# Design review: a minibinder against a Glaesserella parasuis HEPN domain protein

The site on this HEPN domain-containing protein from Glaesserella parasuis posed a problem of mixed chemistry. Its helices displayed arginines and lysines alongside aromatic rings, amides and a glutamate, so a binder had to cover nonpolar surface while accommodating charges of both signs.

Target sequence: MIKHTELIERAEILSKQSSEIEWRDSIKHSYYYFYHELNQFLSKHKIDLMDKSYGEHQFAIEKLKSIENRSAKTLARYVQILKDKRVISCYKLDANVSQFQARQQLKECQNAIIKLKELDTLLQEK

Starting minibinder, 63 residues: SRIARKLKRQAKKAKSDEEAINIIAVVREPQVDEEGEDALSEKEAKRLMKEIYDIWQKVKAAQ

A model of the two together, with the target as the first chain:
């Protein structure tokens, strides 16, 4: 069992290394840190969909899109970009993944968490 | 275009990858003015992000 914060701490360490495999792993860990936060948010606010045919990650994005709030729909588009970068890191062996991209993903996942917390506060203030 | 010129000037003065990443993050975050209008279209934002990245790589190579 690991603490949730270990994911982002590991991502930061990996992003500072000198190999592409470590940079690819940093991108994956940054994304999974955010993805865990997103699922906790969706569960907390009981956001769900009838259509269960999506893959696990896409299902979370579709739930976020379903919220009747402009910020939630904007965040969903942002999350789609982060997910696509994880897919490249995991599966596109011929792609070039740079340290810049790993550090960019780390920052952008942290920014997405900030936006998610703002949305969480907004939904609670009703 | 005012925001674009400002961000490009910042990229020319950047001193680290972290500064460049922060500048690009401003563009990537959807910007909406007080009237609810987007400051940049998606297409304009993608072009600007690439321009900022290219400026930074040039600055970095010159150091």
């Amino acid at each position: 069992m690991i603490k949730h914060t270990e994911l982002i701490e590991r991502a930061e360490i990996l992003s500072k290394q000198s190999s592409e495999i470590e940079w690819r792993d940093s991108i994956k860990h940054s994304y999974y840190y955010f993805y865990h936060e997103l699922n906790q948010f969706l569960s907390k606010h009981k956001i769900d969909l009838m259509d269960k045919s999506y893959g696990e990650h896409q299902f979370a994005i579709e739930k976020l899109k379903s919220i009747e709030n402009r910020s939630a729909k904007t965040l969903a588009r942002y999350v789609q970009i982060l997910k696509d970068k994880r897919v490249i890191s995991c599966y596109k062996l011929d792609a070039n993944v740079s340290q810049f991209q790993a550090r960019q993903q780390l920052k952008e996942c942290q920014n997405a968490i900030i936006k998610l917390k703002e949305l969480d506060t907004l939904l609670q203030e009703k | 275009s005012r925001i674009a010129r400002k961000l490009k000037r910042q990229a020319k003065k950047a001193k680290s990858d972290e500064e460049a990443i922060n500048i690009i993050a401003v563009v990537r975050e959807p910007q909406v003015d007080e009237e609810g209008e987007d400051a940049l279209s998606e297409k304009e934002a993608k072009r600007l992000m690439k321009e900022i990245y290219d400026i930074w790589q040039k600055v970095k190579a010159a150091q």

Every structure and effect on binding described here was computed, and none was measured in an experiment.

The starting binder made contact mainly through its second helix. Its Asp17, Ala20, Ile21 and Ile24, with Tyr53 and Trp56 from the third helix, gathered around target Phe100. Binder Glu18, Arg28 and Glu29 formed salt bridges with target Arg103, Glu108 and Lys115, respectively. Each mutant was made from, and compared with, the best design so far, called the template.

## E18Y+G36W

When E18Y+G36W was applied to the binder, predicted binding fell sharply. In the template, Glu18 had paired with target Arg103, and the backbone of loop residue Gly36 had hydrogen-bonded to target Arg70. The mutant could not be placed reliably, leaving its contacts unknown. Losing the charge or putting a bulky ring in a flexible loop could each have been responsible.

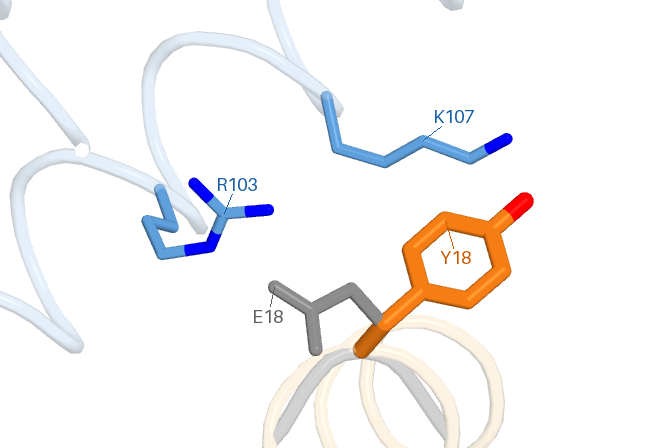
E18Y laid onto the template's pose, with the old side chain in gray, the new one in orange, and target Arg103 and Lys107 in blue. Only one of the repeated predictions is pictured each time, with dashes for its possible hydrogen bonds; the description keeps to bonds found in a majority of the models.

## E18D

Relative to the template, E18D was predicted to be beneficial for binding. Aspartate kept the salt bridge from the second helix to target Arg103. Being one methylene shorter than glutamate, it may have given up less freedom in forming that pair, although the contacts themselves showed no difference. This mutant became the template.

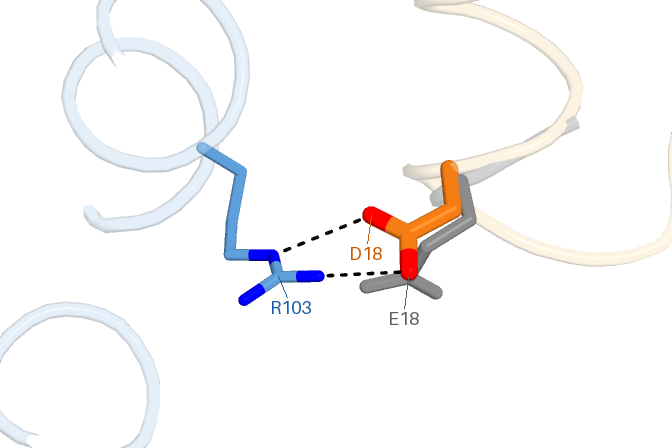
E18D beside target Arg103.

## V32L

The model estimated that V32L left binding essentially unchanged. At the end of the binder's second helix, valine and leucine alike only grazed target Arg70, so the extra carbon found no new packing. The template kept Val32.

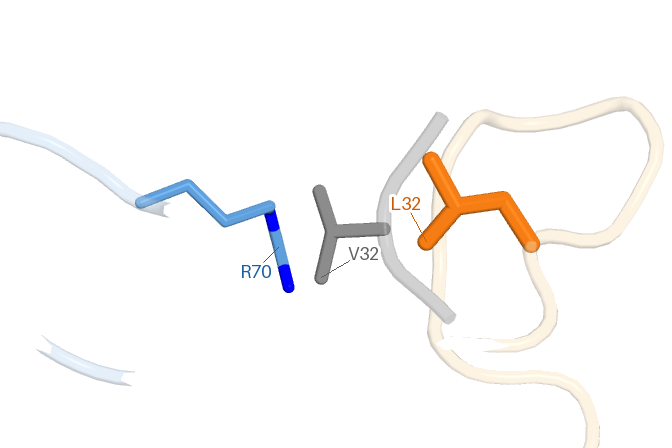
V32L near target Arg70, with the old binder laid onto the new pose.

## R28K+Y53Q

The R28K+Y53Q mutant was expected to bind far less tightly than the template. Binder Arg28 had lain against target Tyr78, Ile81 and Glu108 and formed a salt bridge with the last, while binder Tyr53 had rested on target Phe100. No dependable arrangement emerged for the mutant. Lysine retained the charge without the flat guanidinium group, and glutamine removed an aromatic ring, but their effects could not be separated.

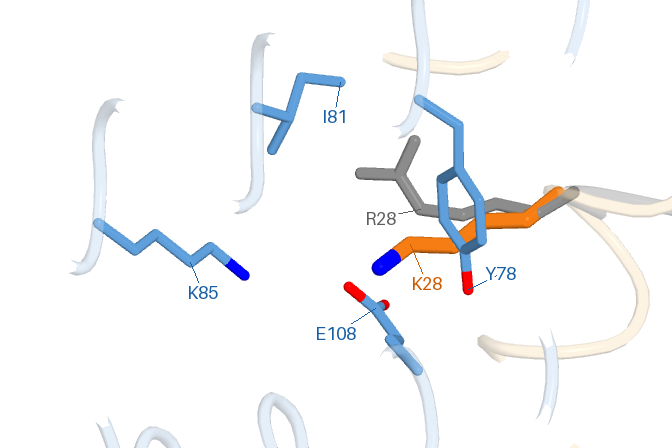
R28K laid onto the template's pose, among target Tyr78, Ile81, Lys85 and Glu108.

## D18Q+E29P

The model's output for D18Q+E29P was severely impaired binding. The mutations removed the second-helix acids that had paired with target Arg103 and Lys115, and the binder's placement became uncertain. Proline, which lacks a backbone amide hydrogen, may also have disturbed the helix. Neither mutation was kept.

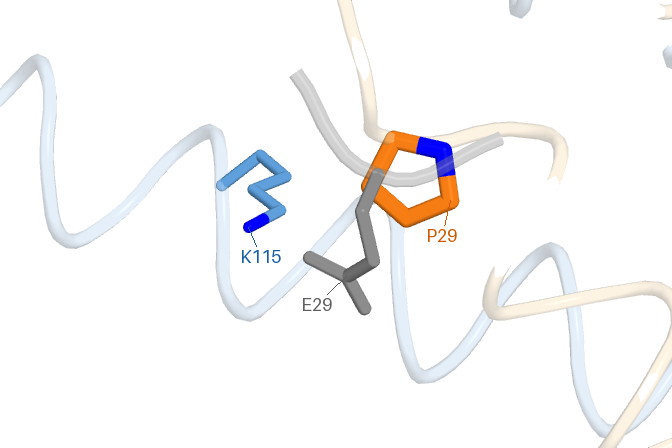
E29P laid onto the template's pose, near target Lys115.

## A25I+E34T

A25I+E34T probably improved binding, according to the prediction. Binder Ala25, midway along the second helix, had scarcely reached target Asn111, whereas isoleucine packed against target Lys107 and Glu108. Binder Asp18 also gained contact with Lys107, and binder Glu29 a hydrogen bond to Asn111.

Loop position 34 had no stable contact before or after. Filling space at position 25 was thus the more visible explanation, though the loop mutation could have contributed. Both entered the template.

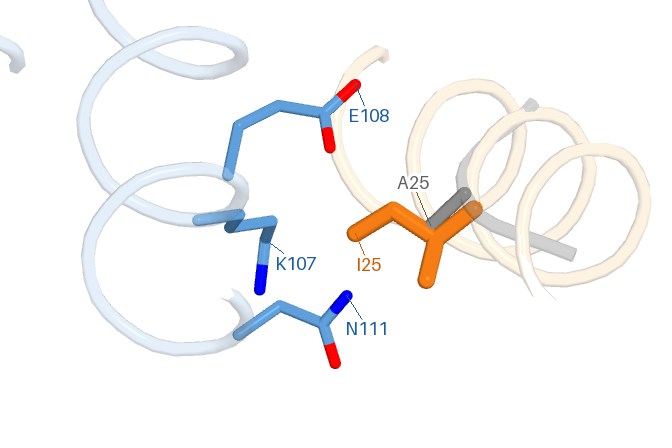
A25I with target Lys107, Glu108 and Asn111.

## T34D+Q57W

With T34D+Q57W applied, computed binding dropped steeply. On the binder's third helix, Trp57 lay against target Phe100, which glutamine had only brushed, and binder Ile25 gained contact with target Asn111. Loop position 34 still had no lasting partner. These added contacts did not explain the loss, and the template stood.

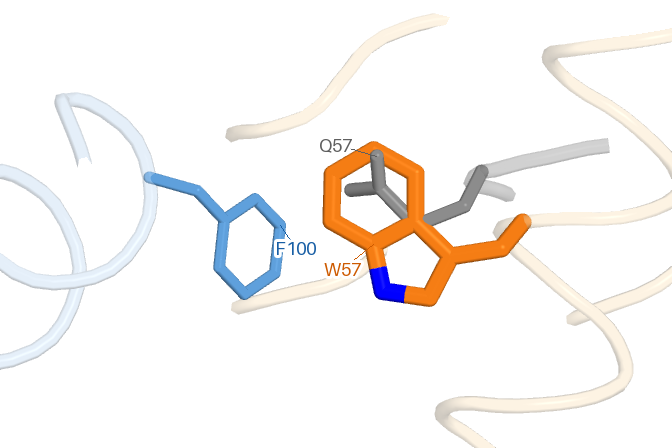
Q57W beside target Phe100.

## N22D+E29D

N22D+E29D was modelled as beneficial for binding relative to the template. Binder Asn22 had hardly met target Lys107, but aspartate, similar in shape and negatively charged, formed a salt bridge with it. Farther along the second helix, Asp29 preserved glutamate's interactions with target Asn111 and Lys115 and added packing against target Tyr78. Binder Ile25 also reached Asn111.

Short acids plausibly suited this lysine-bearing stretch of the target, although the gain could not be assigned to either mutation. Both were carried forward.

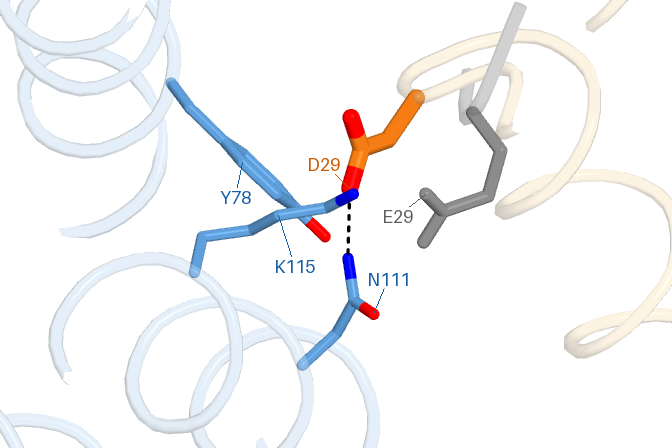
E29D with target Tyr78, Asn111 and Lys115.

## E19D+R47K

The model estimated that E19D+R47K greatly diminished binding. Neither Glu19 on the binder's second helix nor Arg47 on its third had made steady contact with the target. The mutant adopted a different pose, in which Asp19 skimmed target Arg70 and Lys47 remained unengaged. The contacts did not reveal why two charge-preserving mutations had such an effect, and both were dropped.

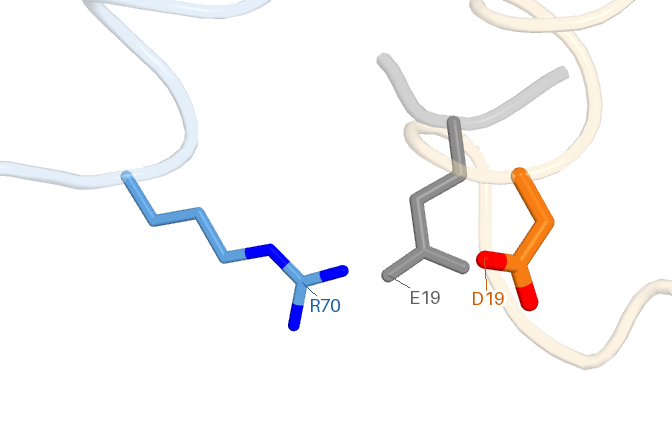
E19D near target Arg70, with the old binder laid onto the new pose.

## R28P

Taken alone, R28P was predicted to make the binder hold far less tightly. Binder Arg28 had packed against target Tyr78 and Ile81 and paired with Glu108, despite the nearby positive charge of target Lys85. With proline, no trustworthy complex was obtained. The mutation removed that long side chain and probably strained the main binding helix as well, so arginine stayed.

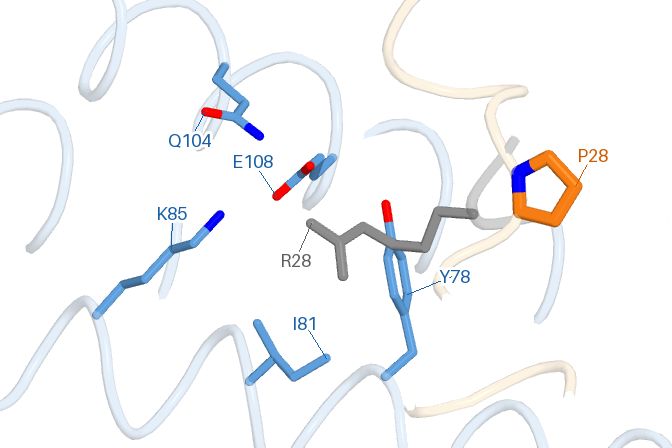
R28P with target Tyr78, Ile81, Lys85, Gln104 and Glu108.

## V26K+P30A

For V26K+P30A, the model returned greatly improved binding. Neither second-helix position had a stable target contact in the template or the mutant, and the differences appeared elsewhere. Binder Val32 gained packing against target Thr74 and a backbone hydrogen bond to target Arg77, while binder Ala20 settled against target Phe100. Binder Asp29 lost its packing with target Tyr78 and Lys115, and binder Trp56 lost Phe100.

Replacing proline with helix-favoring alanine may have let the end of the helix seat better, but a contribution from Lys26 could not be excluded. The pair joined the template.

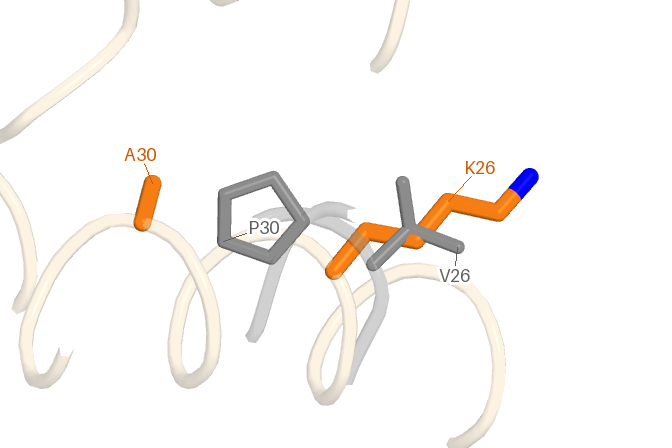
V26K+P30A on the binder, with no target residue close enough to be drawn.

## A20L+D29W

When A20L+D29W was introduced, predicted binding went down heavily. Binder Leu20 touched target Phe100 as alanine had. Trp29 lay against target Thr74, Tyr78 and Lys115 but gave up aspartate's hydrogen bond to Asn111 and salt bridge with Lys115. Although some packing appeared elsewhere, binder Ile25 and Arg28 both stopped packing against target Glu108. The added bulk may have shifted the second helix while sacrificing polar pairing, and it was not retained.

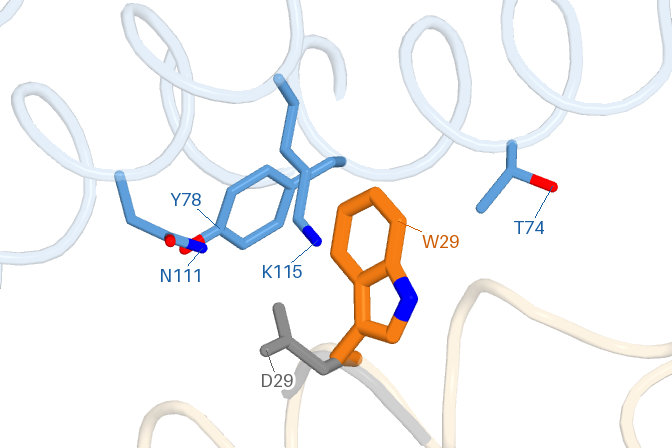
D29W among target Thr74, Tyr78, Asn111 and Lys115.

## D18Q+D29A

Compared with the template, D18Q+D29A was predicted to be detrimental to binding. Binder Gln18 lost the salt bridge with target Arg103 and only grazed Lys107, while Ala29 lost the links to target Asn111 and Lys115. New salt bridges from binder Asp17 to target Arg103 and from binder Glu35 to target Arg70 apparently did not make up the difference. Both aspartates stayed in the template.

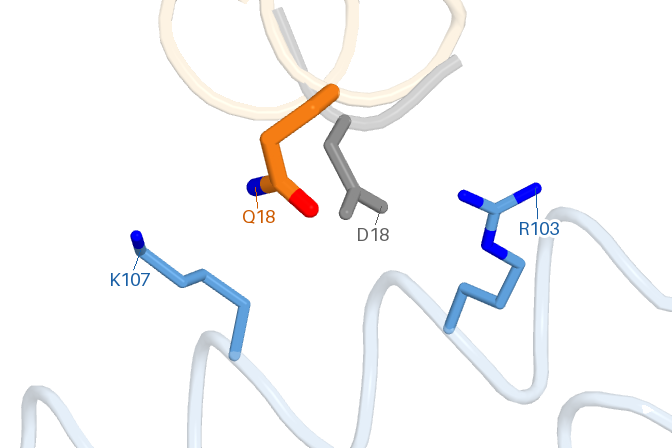
D18Q near target Arg103 and Lys107.

## V32W+Y53W

By the model's estimate, V32W+Y53W weakened binding greatly. Binder Trp32 still met target Thr74 and Tyr78 but lost valine's packing and backbone hydrogen bond with Arg77. Trp53 remained on target Phe100, yet binder Asp17 and Ala20 lost that ring, and Ile21 lost target Gln104. Salt bridges formed with target Arg103 and Arg70 without rescuing the mutant. One or both indoles may have been too large for the existing fit.

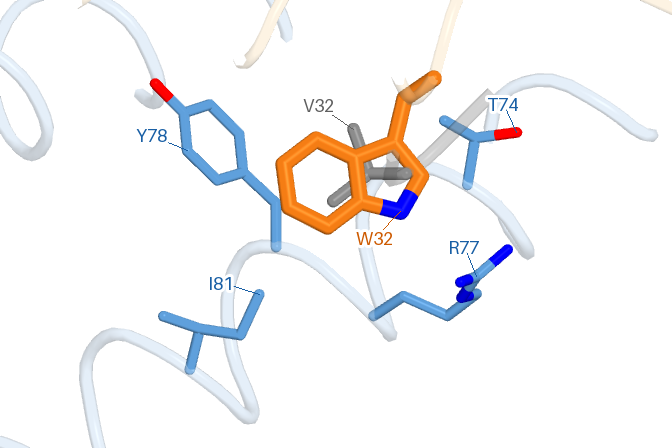
V32W with target Thr74, Arg77, Tyr78 and Ile81.

## D22Y

On its own, D22Y gave a mutant expected to bind about as tightly as the template. This second-helix position exchanged its salt bridge with target Lys107 for packing against the same residue, and binder Asp18 took over the charge pairing. That compensation may explain why the acid was dispensable here. The template kept Asp22.

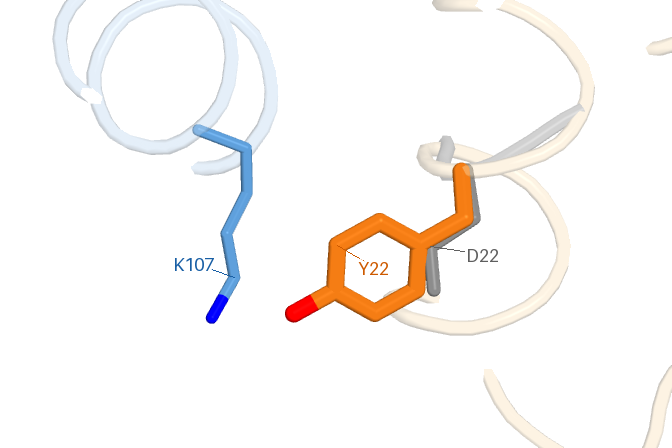
D22Y beside target Lys107.

## A20S+V32I

A20S+V32I probably made little difference to binding, as modelled. Binder Ser20 had only a glancing contact with target Phe100, against which alanine had packed. Ile32 preserved valine's contacts with target Thr74, Arg77 and Tyr78 and also reached Lys115. A small loss and gain may have cancelled, or both mutations may have been neutral. Neither was adopted.

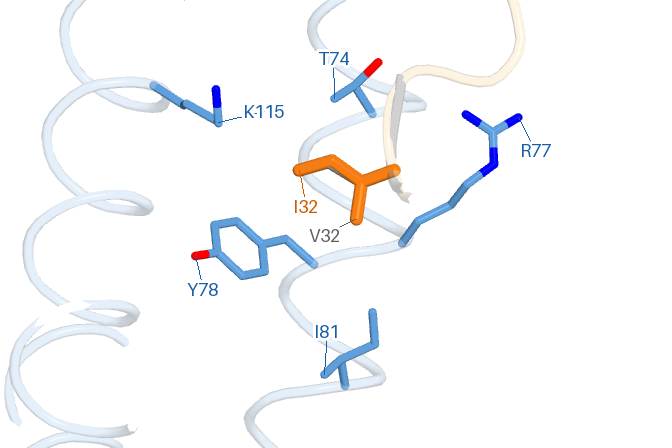
V32I among target Thr74, Arg77, Tyr78, Ile81 and Lys115.

## R28S+D29A

The model's output for R28S+D29A was impaired binding. Binder Ser28 hydrogen-bonded to target Glu108 but lacked arginine's salt bridge and packing, and Ala29 no longer engaged target Asn111 or Lys115. Other binder residues lost contacts with target Arg77, Lys107 and Asn111, although binder Glu35 gained a salt bridge with target Arg70. The smaller side chains seemed to loosen the interface, and the template was unchanged.

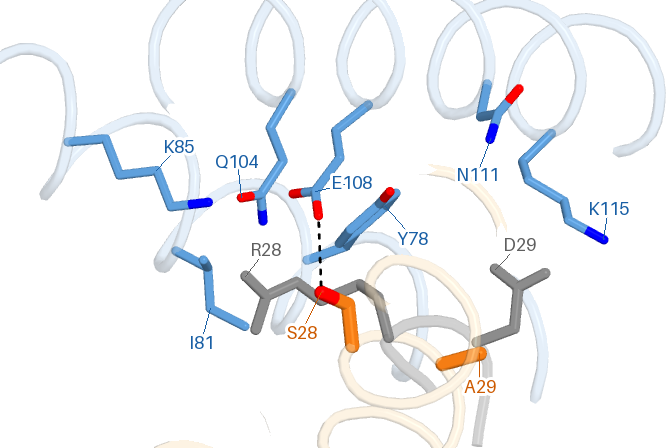
R28S+D29A with target Tyr78, Ile81, Lys85, Gln104, Glu108, Asn111 and Lys115.

## The resulting design

The best design was the template established by V26K+P30A, carrying E18D+N22D+A25I+V26K+E29D+P30A+E34T in all. It was predicted to bind far better than the starting binder, and its interface was modelled with confidence.

Final sequence: SRIARKLKRQAKKAKSDDEAIDIIIKVRDAQVDTEGEDALSEKEAKRLMKEIYDIWQKVKAAQ

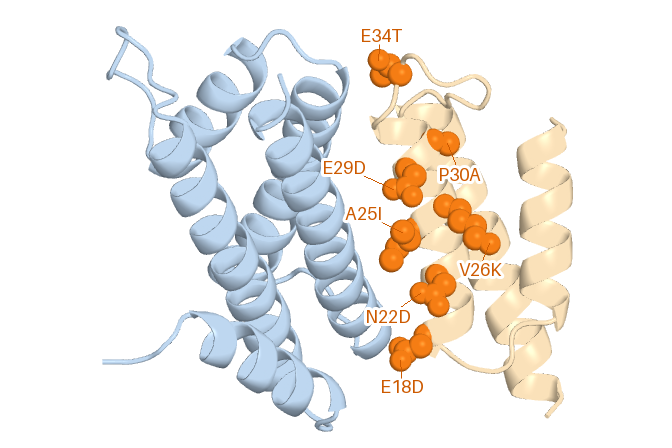
The final complex, with the target in pale blue, the binder in pale orange and the side chains that differ from the start as orange spheres.

## What this target wants from a binder

The predictions favored a helix combining nonpolar packing with well-placed charges. Binder Asp17, Ala20, Ile21, Ile24 and Tyr53 surrounded target Phe100, while Ile25 covered target Lys107, Glu108 and Asn111. Valine or isoleucine at binder position 32 fitted against target Thr74, Arg77 and Tyr78, and the adjoining binder loop, Asp33 to Glu35, engaged target Arg70 and Arg77.

The favored charges were aspartates at binder positions 18 and 29, facing target Arg103 and Lys115, and arginine at 28, pairing with target Glu108 while lying against Tyr78 and Ile81. Binder position 22 accepted either aspartate or tyrosine opposite target Lys107.

The predictions disfavored proline within the binding helix, replacement of Arg28, and loss of the acids at 18 and 29. Every mutant that introduced tryptophan also fared much worse, even when it added contacts. Most of these preferences came from paired mutations, so they supported the overall pattern more firmly than any single residue choice.